The target is a bacterial YCII-related domain-containing protein.

Target sequence: MQYLLLIYRNEADLAHANPEERKKISAEYGAYTQSIIQSGHFKAGDGLQPTSTATTVRVRDGKMLTTDGPFAETREQLAGYYLVDAKDLDTALGLAARIPGAKTGSIEVRPVMIYDN

Starting nanobody, numbered sequentially along the chain: QVQLQESGGGLVQPGGSLRLSCAASGFTIRSSDMSWVRQAPGEGREWVSLIDSDDGSTNYADSVKGRFTIARDNVKNTLYLLMDSLKSDDTAVYYCARIIMSGGDYGLGKVRIVWGQGTQVTVSS

All structures and outcomes here are computed predictions, and none comes from an assay.

The predicted effect of D52H, in the binder's CDR2, is neutral for binding. The starting design has no reliable placement on the target, and the variant's histidine only grazes target Q34. The starting design remains the parent, the best design so far and the basis of the next variant.

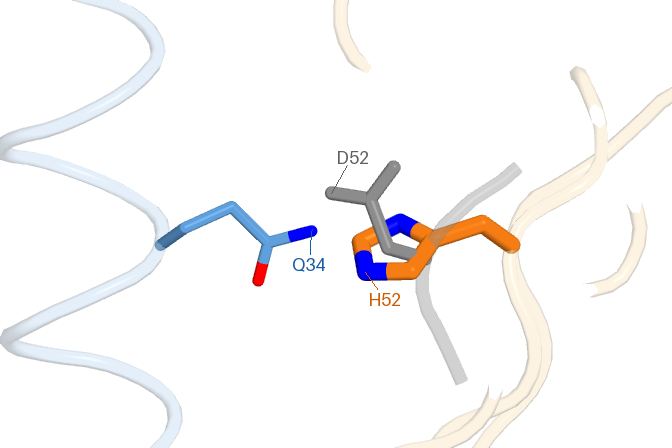
D52H beside target Q34, with the old side chain in gray, the new one in orange and the target in blue. Only one of the repeated predictions is pictured each time, with dashes for its possible hydrogen bonds; the text follows the consensus of the predictions, so the two can differ.

L108H, in CDR3, is predicted to be unfavorable for binding. An aliphatic side chain gives way to a polar ring, but neither design is placed with confidence, so no contact explains the decline.

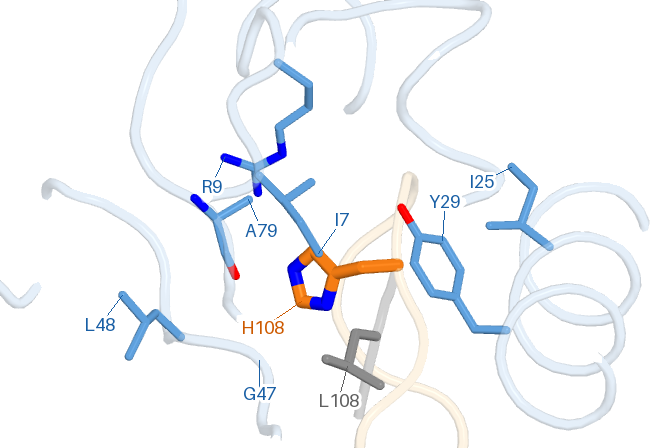
L108H with target Y29, G47 and A79.

V111Y in the binder's CDR3 sends predicted binding down relative to the parent. Tyrosine needs much more room than valine, though the binding geometry is too uncertain to establish crowding.

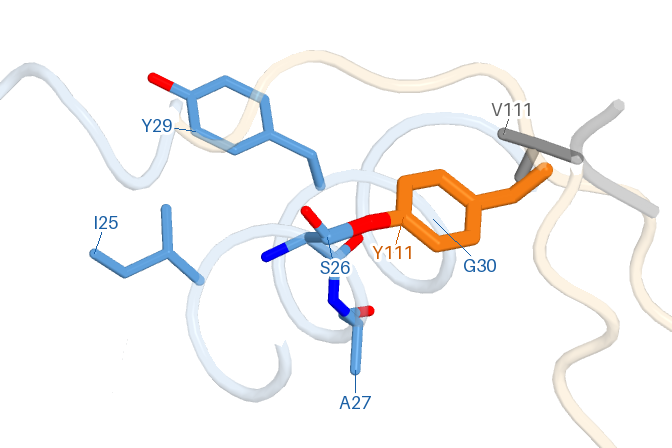
V111Y near target I25, S26 and Y29, with the old binder laid onto the new pose.

Given M101T, also in CDR3, binding is expected to diminish. A long, flexible side chain becomes short, branched and more polar, again without a dependable pose to interpret.

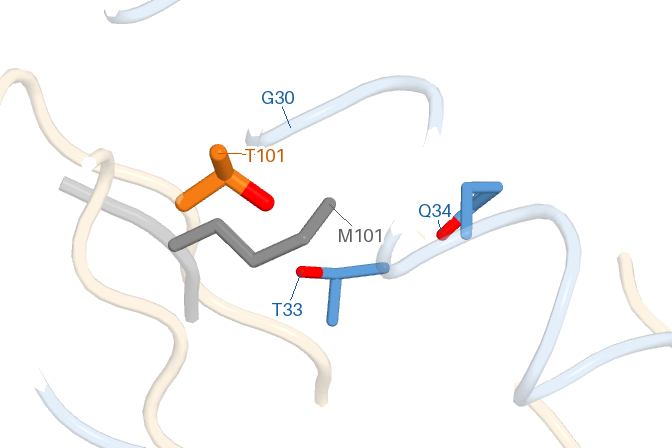
M101T with target G30, T33 and Q34.

The computed effect of the CDR3 mutation I99R on binding is detrimental. It puts a positive charge at a hydrophobic position and leaves the binder's placement unresolved.

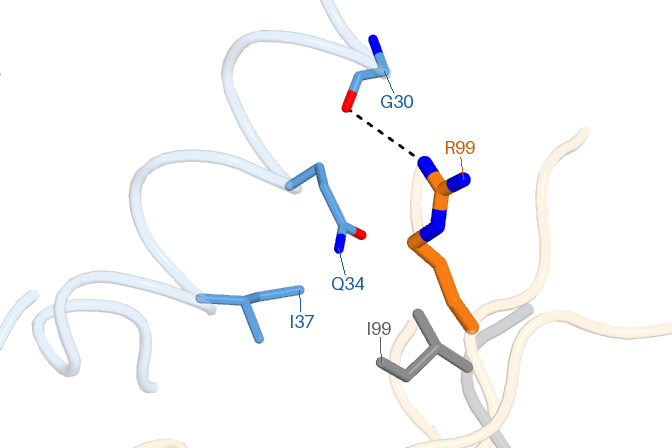
I99R with target G30, Q34 and I37.

I99Y is predicted to be favorable for binding, and this variant becomes the parent. The binder now adopts a well-defined pose, with Y99 against I37 on a target helix. The aromatic ring plausibly offers this hydrophobic residue a broader face than isoleucine does, without the charge of arginine.

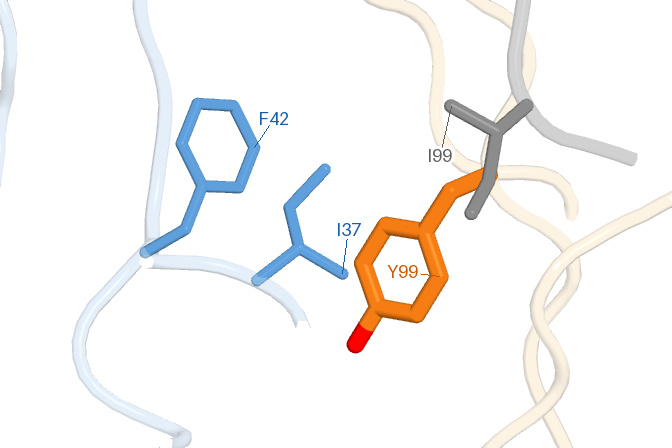
I99Y with target I37 and F42.

M101S on the binder takes modelled binding far below that of the new parent. M101 lies along T33, Q34 and I37 of the same target helix, whereas the serine variant has no settled pose. Serine is probably too short and polar to cover this surface.

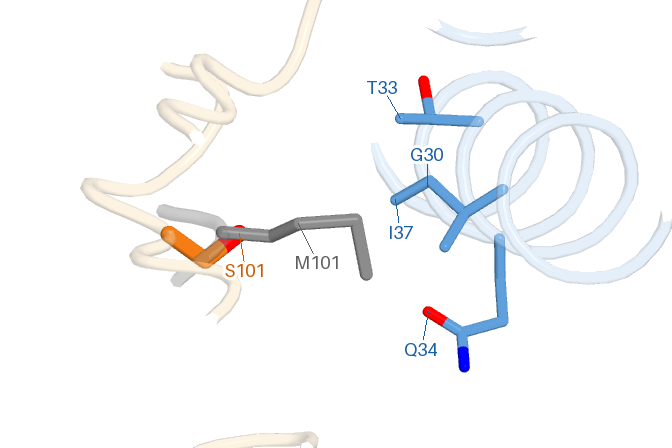
M101S with target T33, Q34 and I37.

With D52I, expected binding is diminished. The parent's D52 forms a hydrogen bond to target Q38, which an isoleucine side chain cannot do, and the pose becomes uncertain. The neutral result for histidine, although obtained in a poorly placed parent, also fits a preference for polar groups here.

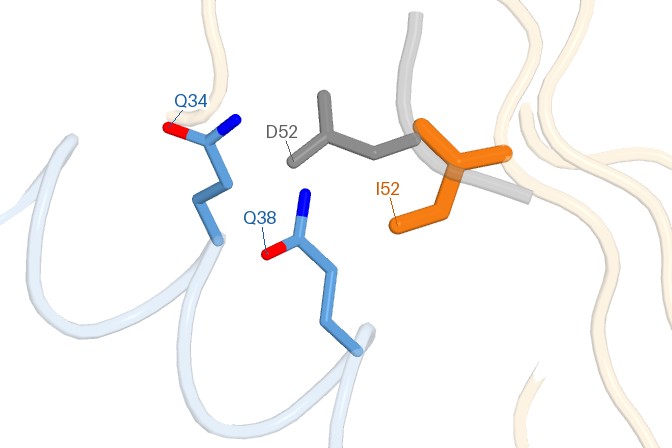
D52I with target Q34 and Q38.

The effect of M101H on predicted binding is detrimental. Methionine's packing against target T33, Q34 and I37 gives way to an ill-defined arrangement. The penalty is milder than for serine, perhaps because histidine retains some bulk, although its rigid, polar ring cannot mold itself to the helix.

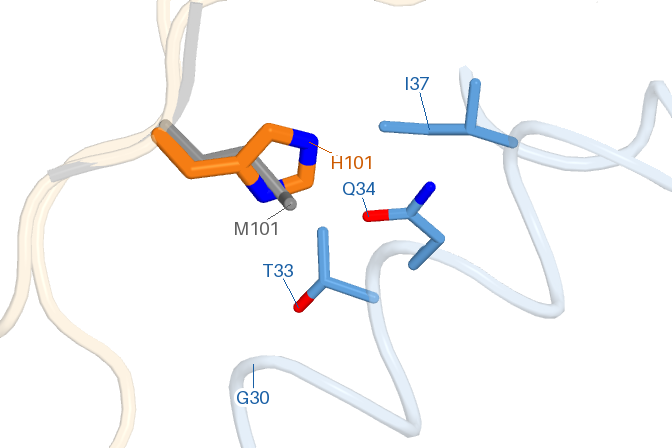
M101H with target T33, Q34 and I37.

L108N is computed to be highly unfavorable for binding. The binder's L108 rests against target Y29 and Y82 and the strand segment G45, D46 and G47, where the glycines allow a close approach to the backbone. Asparagine is similar in size, yet yields no reliable pose. Together with the earlier histidine result, this suggests a site that needs a nonpolar occupant.

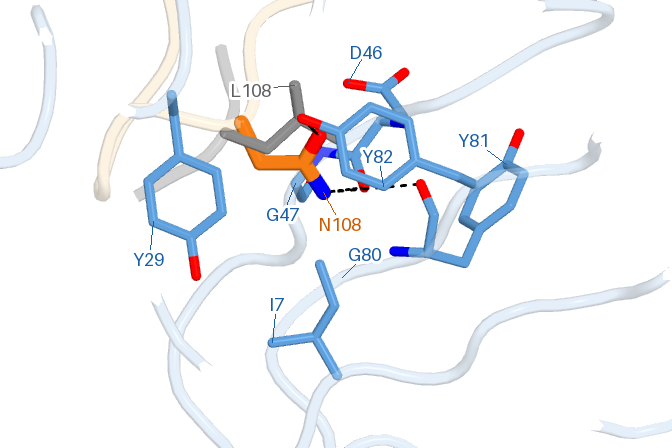
L108N with target Y29, D46, G47 and Y82.

Y106K in the binder's CDR3 lowers predicted binding sharply. In the parent, Y106 nestles among target R9, D13, L14, A17, R22 and I25, with backbone hydrogen bonds to R9 and S26. The lysine variant cannot be placed with confidence. Losing the ring probably costs packing, and a positive charge near the target's arginines may add repulsion.

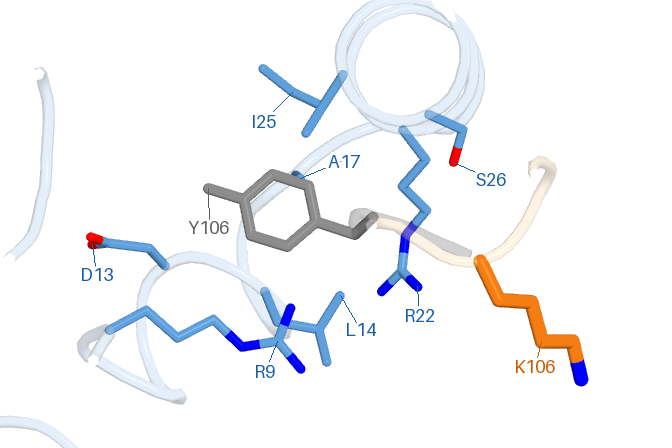
Y106K among target R9, L14, R22 and I25, with the variant laid onto the parent's pose.

Given M101N, binding is expected to be greatly diminished. The packing on target T33, Q34 and I37 again has no well-defined replacement. Threonine, serine, histidine and asparagine are all more polar than methionine and all fall short of it, which points to a need for a long, nonpolar side chain.

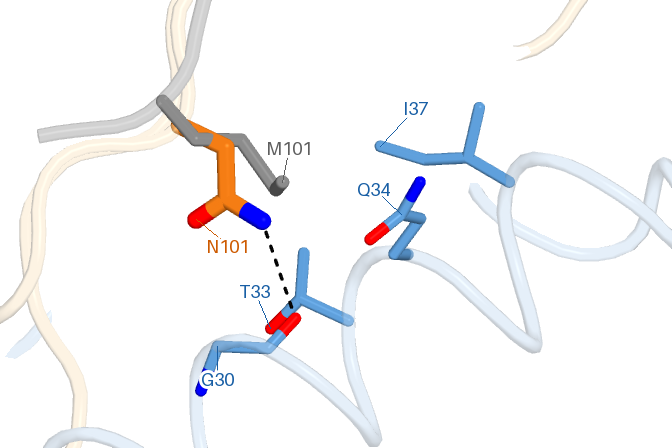
M101N with target T33, Q34 and I37.

The modelled effect of L50F, in CDR2, is favorable for binding, and the mutation joins I99Y in the parent. Phenylalanine meets the same target residues as leucine, I37 and Q38. Nearby, binder D52 gains a hydrogen bond to target Q34, while binder M101 loses its contact with that residue. The larger, flatter side chain may seat CDR2 better on the helix.

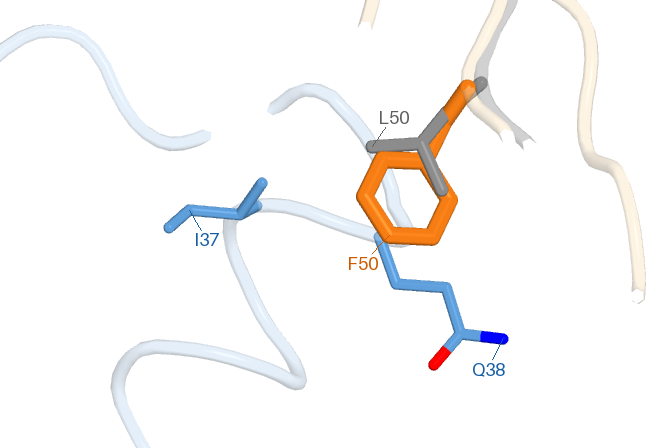
L50F with target I37 and Q38.

G104Q, in CDR3, is unfavorable for predicted binding. Glycine makes a backbone hydrogen bond to target S26, whereas glutamine merely brushes that residue. Glycine permits backbone angles and close approaches that other residues resist, and the bond may depend on that freedom.

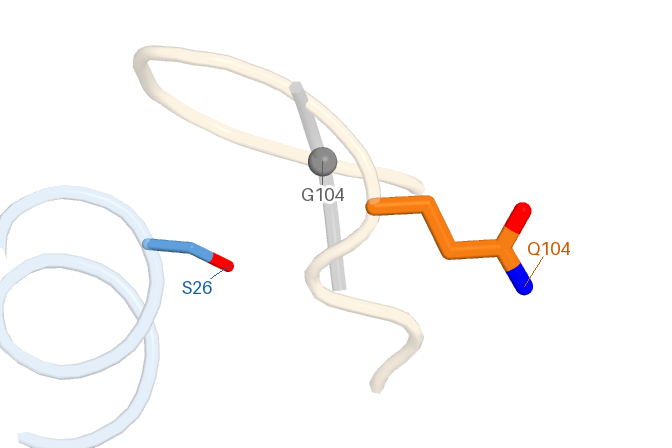
G104Q with target S26.

Y99I, which restores the binder's starting residue, brings computed binding far below the parent's. Tyrosine here touches both I37 and F42 of the target, while isoleucine keeps only I37. Binder D33 also loses its hydrogen bond to target Q34, and binder R45 its backbone hydrogen bond to target K43. Binder W47 trades target S39 for Q38, and binder F50 picks up target Q34. The tyrosine thus appears to align polar contacts well beyond its own site, and it is retained.

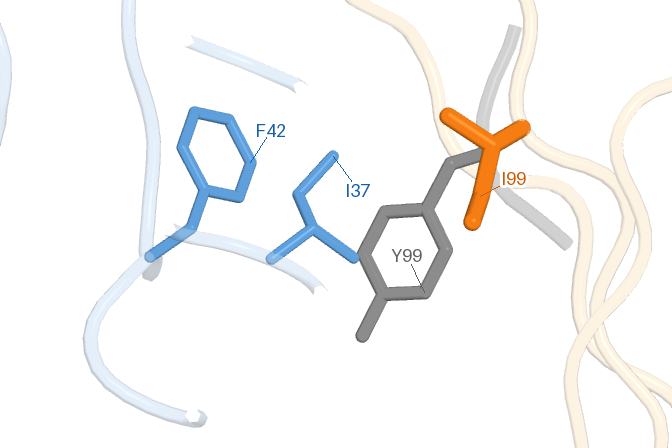
Y99I with target I37 and F42.

With F50M, the expectation is diminished binding. Methionine still contacts target I37 and Q38, but the hydrogen bond from binder D52 to target Q34 disappears. That bond is absent with leucine too, suggesting that the aromatic ring sets a geometry that hydrophobicity alone does not.

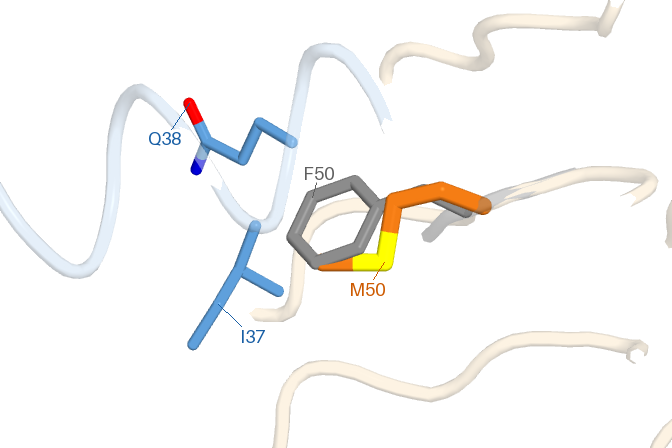
F50M with target I37 and Q38.

The predicted effect of G107L, in CDR3, is favorable for binding, and the mutation is kept. Glycine only skims target R9, I25, S26 and Y29, whereas leucine fits against Y29, G47 and A79, probably filling vacant nonpolar space. Its neighbors adjust: binder M101 gains contact with target G30 and I37, binder Y106 exchanges packing on target R9 and D13 for E21, and binder Y99 leaves target F42. The tyrosine's value therefore seems not to rest on F42 alone.

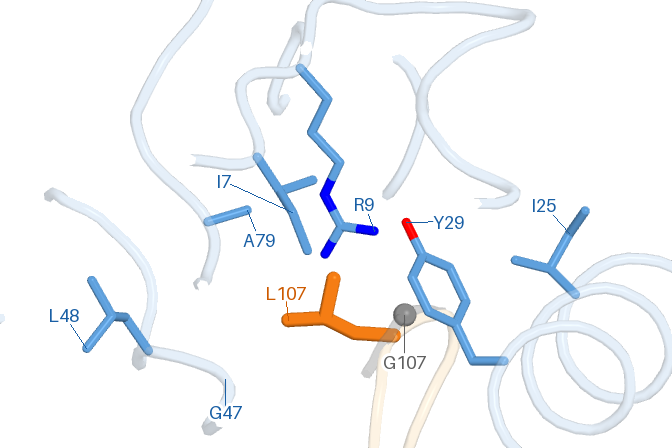
G107L with target Y29, G47 and A79.

The best design of the series carries L50F, I99Y and G107L. It ranks far above the starting design in predicted binding, and its interface is modelled with confidence.

Final sequence: QVQLQESGGGLVQPGGSLRLSCAASGFTIRSSDMSWVRQAPGEGREWVSFIDSDDGSTNYADSVKGRFTIARDNVKNTLYLLMDSLKSDDTAVYYCARYIMSGGDYLLGKVRIVWGQGTQVTVSS

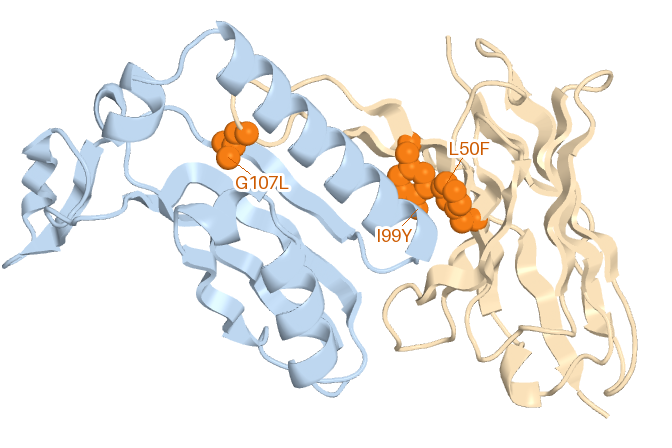
The final complex, with the target in pale blue, the binder in pale orange and the side chains introduced by L50F, I99Y and G107L as orange spheres.

The predictions favor a binder that covers two neighboring surfaces of this target. On the helix around target I37, they favor aromatic rings at binder positions 50 and 99 and a long, nonpolar methionine at 101. Between target Y29 and the strands bearing G47, A79 and Y82, they favor leucines at binder positions 107 and 108. Alongside these, binder Y106 packs among target L14, A17, R22 and I25 and forms hydrogen bonds to target R9, E21 and S26, while glycine at binder position 104 preserves a backbone bond to target S26.

Polar contacts border this packing in the final model. Binder D33, D52 and N59 engage the helix at target Q34 or Q38, and the binder's framework residue R45 makes a backbone hydrogen bond to target K43. Binder D105 and K110 form salt bridges with target R22 and D46, respectively. Of these binder positions only 52 is varied, and it appears to need a hydrogen-bonding side chain.

The predictions disfavor polar replacements at binder positions 101 and 108, positive charge at 99 or 106, aliphatic or sulfur-bearing chains in place of the ring at 50, isoleucine at 52 or 99, and added bulk at 104 or, less clearly, 111. Each loop glycine is best judged by its surroundings: the one beside open nonpolar surface benefits from leucine, while the one making a backbone hydrogen bond does better unchanged.